Client: Which surface of the target does this binder cover?

Consultant: A mostly loop-built patch of bacterial glucose dehydrogenase, with a little helix alongside. It offers the 86-residue minibinder a mixture of exposed backbone, hydrophobic side chains and charged groups. Every structure and binding effect discussed here is a computed prediction, and none is a measurement.

Client: The target sequence is: MKKTIALLILFVSSNIFAEYKLETVIEKLDFPWEAVFISKEEILLTELPGKLKKINLKTKKIIEIENVPKVLFRGQGGLSGIVLHPNYSQNGWIYISYSKKVANDKNTLVVDRLRITNNSVTDIENIFSAKALRNPPVHYGAKMAFLDDNSLLITSGDGFDYREQAQDLDNHFGKIVRIKDNGQIPLDNPFFETENLKDIFSFGHRNMQGLVVLSDGRIIEHEHGPQGGDEINLIEAGKNYGWPVITYGIDYSGALISPFTEMKGMEQPLLHWTPSIAPSSMMIYKGTRFPNWTDSLFVSALVSRDVRKIKFLDDGNLDEEILFSELNSRIRNIFESPDGDIYLLTDKANAKIIKVNPI

The starting binder is: LITRKEAKELAREELRKFERKHGPMTAEIQTAVRDLEGIILVVAHVVLDSEPSFIYSIFFFVDGDKVVEILIEKAPYRPIEKLDVY

Each round edits the best binder so far, the template. The first is Arg4Gly+Phe59Tyr. Arg4, in the binder's first helix, forms a salt bridge with target Asp168, while Phe59, on strand 3, rests against target Leu256, Ser258 and Pro259. What happens?

Consultant: Predicted binding is far weaker, so the template stays. The binder cannot be placed reliably, leaving no new contacts to read. Glycine removes a charge and may loosen the helix, while tyrosine's hydroxyl may fit poorly, but either edit could be responsible.

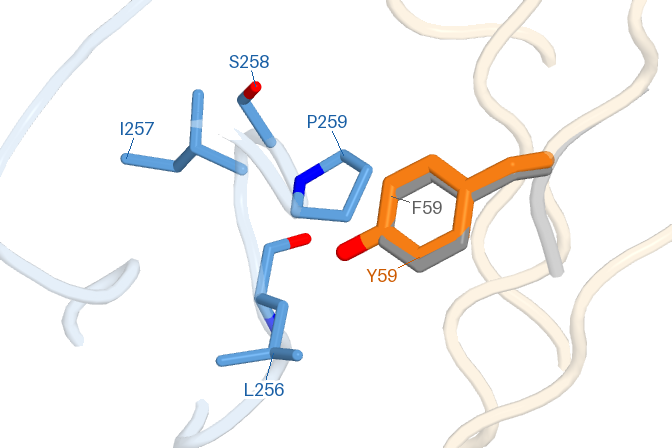
Binder edit Phe59Tyr, with the old side chain gray, the new one orange, and target Leu256, Ile257, Ser258 and Pro259 blue. Only one of the repeated predictions is pictured each time, with dashes for its possible hydrogen bonds; the text counts only contacts that most of the models share.

Client: What about Arg78Lys+Leu83Gly, both at binder loop positions? Arg78 shares a backbone-to-backbone hydrogen bond with target Ser253, and Leu83 has no lasting contact.

Consultant: The modelled interaction gets stronger, and this becomes the template. Lys78 keeps the backbone bond, Gly83 stays unengaged, and binder Tyr86 gains a backbone hydrogen bond to target Tyr252. Glycine's flexibility may help the tail settle, though neither edit can be credited alone.

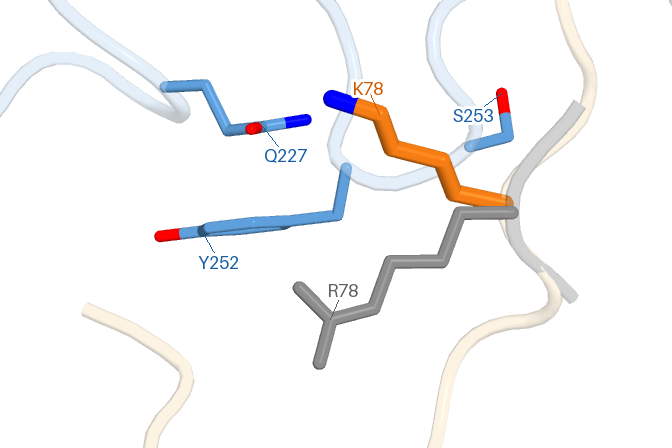
Binder edit Arg78Lys beside target Gln227, Tyr252 and Ser253.

Client: Next is Arg4His+Ser57Met. Arg4 pairs with target Asp168. Ser57, on strand 3, touches target Leu256 and hydrogen-bonds to its backbone.

Consultant: Computed binding goes down sharply, and both edits are dropped. His4 only grazes Asp168. Met57 lies against target Ala255 and Leu256 without the hydrogen bond. Losing two polar links probably outweighs the new packing, which includes binder Leu36 meeting target Gly265.

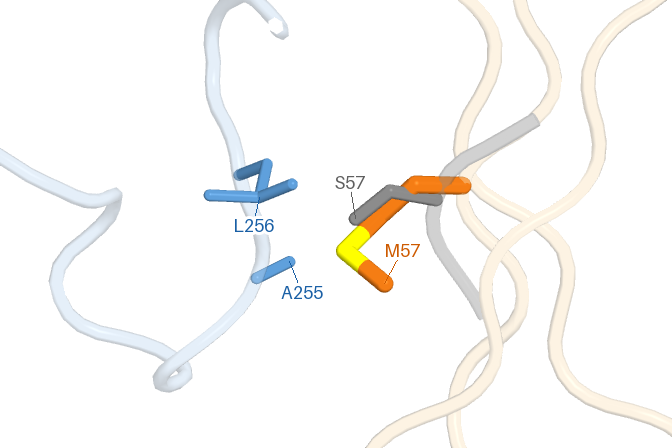
Binder edit Ser57Met with target Ala255 and Leu256.

Client: How does Val33His+Ile80Tyr fare? Val33, on strand 1, contacts target Gln167 and Val245, and loop residue Ile80 contacts target Tyr252 and Ser253.

Consultant: The pair is predicted to be helpful and joins the template. Both positions keep their partners. His33 adds target Met266, while Tyr80 adds target Phe160 and a hydrogen bond to target Asp251. Binder Leu41 also reaches target Pro259. The larger, partly polar rings plausibly suit this mixed surface, although their shares are unresolved.

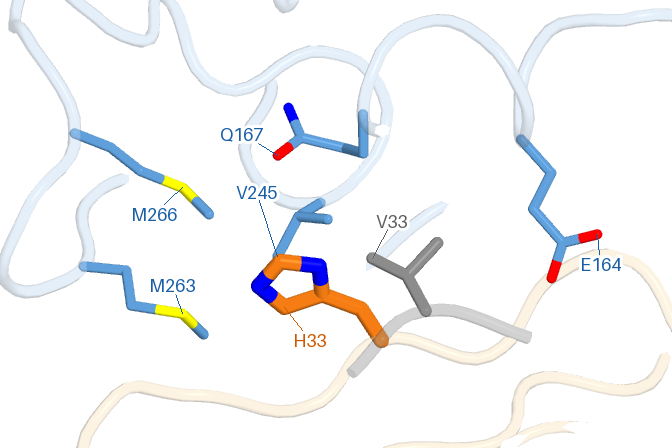
Binder edit Val33His among target Glu164, Gln167, Val245, Met263 and Met266.

Client: Then Lys78Thr+Tyr86Arg. Lys78 bonds to target Ser253. Tyr86, ending the binder, nestles among target His224, Ala278, Leu302 and Val303, hydrogen-bonds to target Arg330, and uses its backbone to hold target His139, Arg206 and Tyr252.

Consultant: Predicted binding is about level, so the template is unchanged. Thr78 preserves the backbone bond. Arg86 retains target Arg206, Tyr252 and Ala278 and adds a hydrogen bond to target Ser276, which may offset the lost contacts.

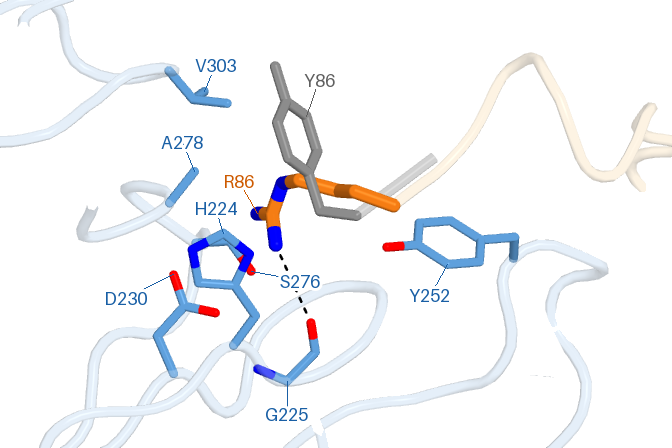
Binder edit Tyr86Arg with target residues including His224, Tyr252, Ser276 and Ala278.

Client: And Ile55Tyr+Ala75Thr? Ile55, on strand 3, leans on target Ala255, and Ala75, on strand 4, just brushes target Gly254.

Consultant: That variant is inferior by the score and is set aside. Tyr55 touches target Ser253 and Ala255, while Thr75 bonds to the backbone of Gly254 and meets target Leu256. These added contacts don't explain the decline. Crowding against the target loop is one possibility.

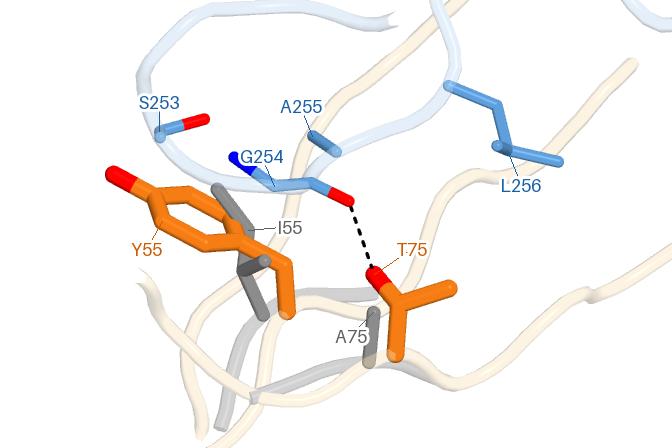
Binder edits Ile55Tyr+Ala75Thr along target Ser253, Gly254, Ala255 and Leu256.

Client: Consider Thr31Trp+Tyr86Pro. Thr31, on strand 1, sits against target Arg163 and Glu164. Tyr86 has its hydrogen bonds and its niche around target His224.

Consultant: Together they are predicted to be harmless, but the template stays. Trp31 trades Arg163 for target Pro244, Val245, Ile257 and Ser258, bonding to the backbone of Ile257. Pro86 gives up the tyrosine's side-chain contacts, rests on target Tyr252 and keeps the backbone bonds. Those bonds may matter more than the aromatic ring, or tryptophan may mask a loss.

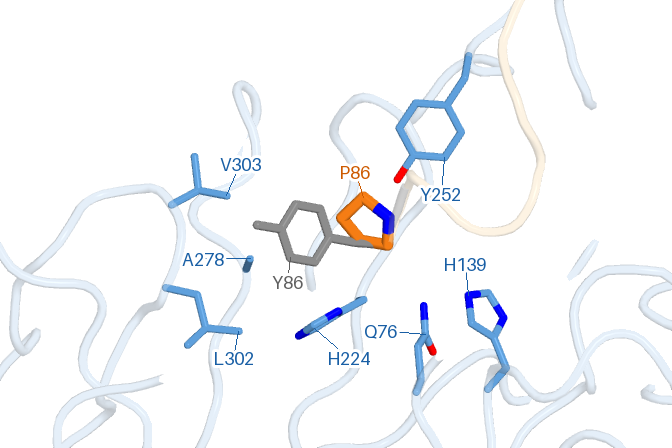
Binder edit Tyr86Pro with target residues including His139, His224, Tyr252 and Leu302.

Client: What of Thr31Ala+Tyr86Ile, replacing the same threonine by target Arg163 and Glu164 and the same tyrosine by target His224?

Consultant: The modelled interaction gets weaker, and neither edit is kept. Ala31 touches only Glu164. Ile86 keeps target His224, Arg206 and Tyr252 but loses the rest. Binder His33 exchanges target Gln167 and Met266 for Pro244, and binder Arg4 gains a salt bridge to Glu164. Thinner packing at both sites may be the cause.

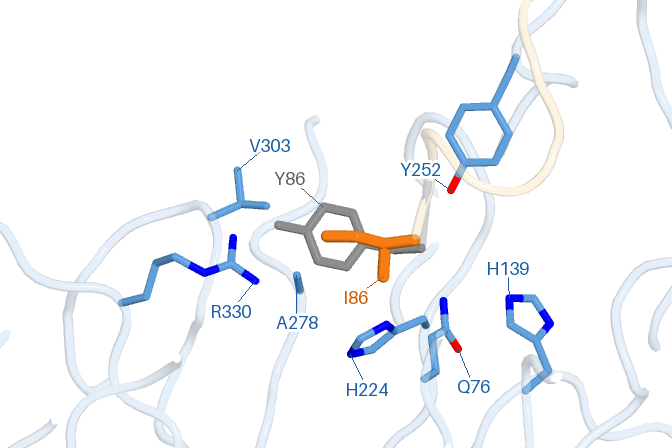
Binder edit Tyr86Ile with target residues including His139, His224, Tyr252 and Arg330.

Client: Now His33Tyr+Lys78Thr. His33 contacts target Gln167, Val245 and Met266, and Lys78 has its bond to target Ser253.

Consultant: Computed binding hardly moves, leaving the template as it is. Tyr33 keeps those partners and adds target Met263, so either ring seems to fit. Thr78 again keeps the bond, as expected for a link between backbones.

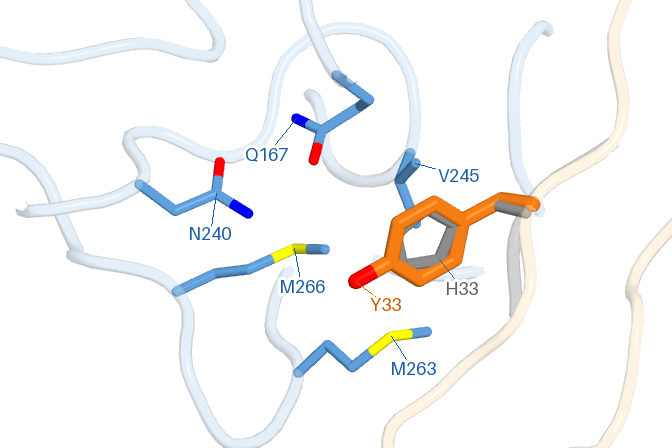
Binder edit His33Tyr among target Gln167, Asn240, Val245, Met263 and Met266.

Client: What about Thr31Asn+Lys78Thr, where Thr31 touches target Arg163 and Glu164 and Lys78 bonds to target Ser253?

Consultant: It is roughly equal by the score and is not adopted. Asn31 touches only Glu164, and Thr78 holds Ser253. Binder Arg4 gains a salt bridge to Glu164, while binder Tyr86 loses target His224. The Arg163 contact appears dispensable, so its loss alone is unlikely to explain the alanine round.

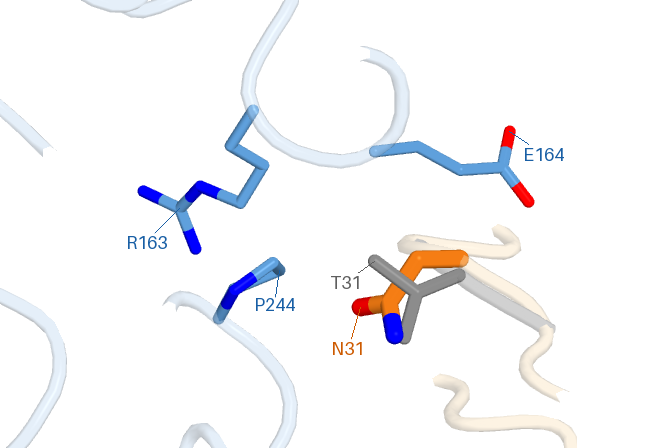
Binder edit Thr31Asn beside target Arg163, Glu164 and Pro244.

Client: Next comes Phe59Glu+Tyr77His. Phe59 covers target Leu256, Ser258 and Pro259, and loop residue Tyr77 touches target Ser253.

Consultant: This is predicted to be very harmful, and the template stands. His77 still meets Ser253, but Glu59 keeps only Pro259. Binder His33, Phe61 and Glu73 lose target Gln167, Phe260 and Leu256 respectively, although binder Arg4 gains target Glu164. A charge on a largely hydrophobic patch is the likely trouble, but it isn't isolated here.

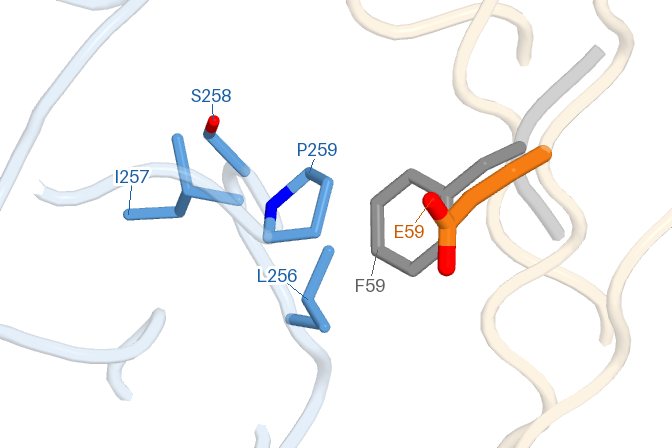
Binder edit Phe59Glu facing target Leu256, Ile257, Ser258 and Pro259.

Client: And Phe59Leu+Ala75Glu? Phe59 covers that same patch, while Ala75 skims target Gly254.

Consultant: Predicted binding is weaker, so these are left out. Leu59 reaches only target Pro259, and Glu75 still scarcely meets Gly254. Binder Phe61 loses target Phe260, and binder Arg4 again bridges to target Glu164. Leucine may be too small to replace the ring, though the glutamate could contribute.

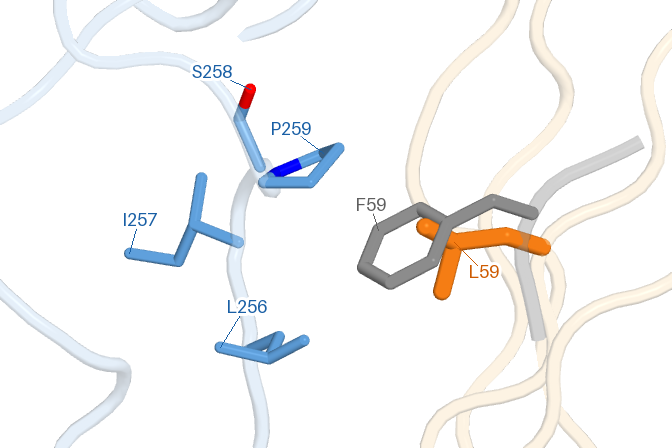
Binder edit Phe59Leu facing target Leu256, Ile257, Ser258 and Pro259.

Client: How about Glu37Asp+Glu73Tyr? Loop residue Glu37 forms a salt bridge with target Lys264, and Glu73, on strand 4, lies against target Leu256.

Consultant: The modelled interaction stays about the same, and the template is retained. The shorter Asp37 has no persistent contact, while Tyr73 still touches Leu256. The bridge may be worth little, unless tyrosine compensates.

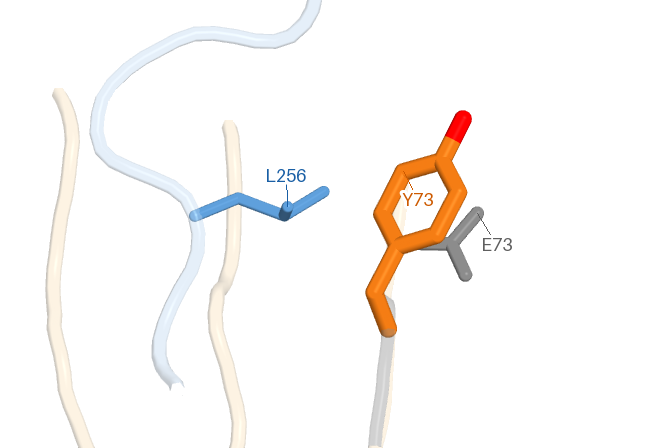
Binder edit Glu73Tyr beside target Leu256.

Client: Which design is best overall?

Consultant: The one carrying Val33His+Arg78Lys+Ile80Tyr+Leu83Gly, whose predicted binding is far stronger than the start's: LITRKEAKELAREELRKFERKHGPMTAEIQTAHRDLEGIILVVAHVVLDSEPSFIYSIFFFVDGDKVVEILIEKAPYKPYEKGDVY

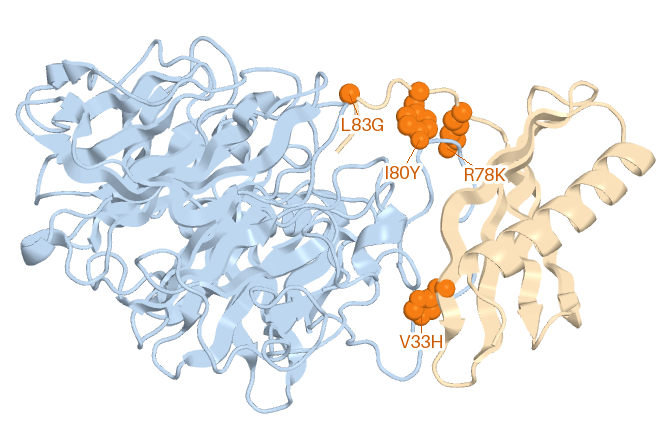
The whole final complex, with the target pale blue, the binder pale orange and side chains that differ from the start as orange spheres.

Client: So what does this target want from a binder?

Consultant: With the caution that every edit comes paired, the predictions favor a close fit along the target loop from Asp251 to Phe260. On the binder, that means phenylalanine at 59, supported by hydrophobic Leu41 and Phe61, a small hydrogen-bonding serine at 57, and isoleucine and alanine kept at 55 and 75. They also favor partly polar rings at 33 and 80, glycine at 83, and positive Arg4 and Lys8 facing target Asp168 and Glu164.

Binder positions 78 and 86 hydrogen-bond through their backbones and accept some variety, and 31, 37 and 73 also tolerate certain substitutions. The predictions argue against replacing binder Phe59 or Arg4, adding bulk at 55, 57 and 75, or trimming 31 and 86 together.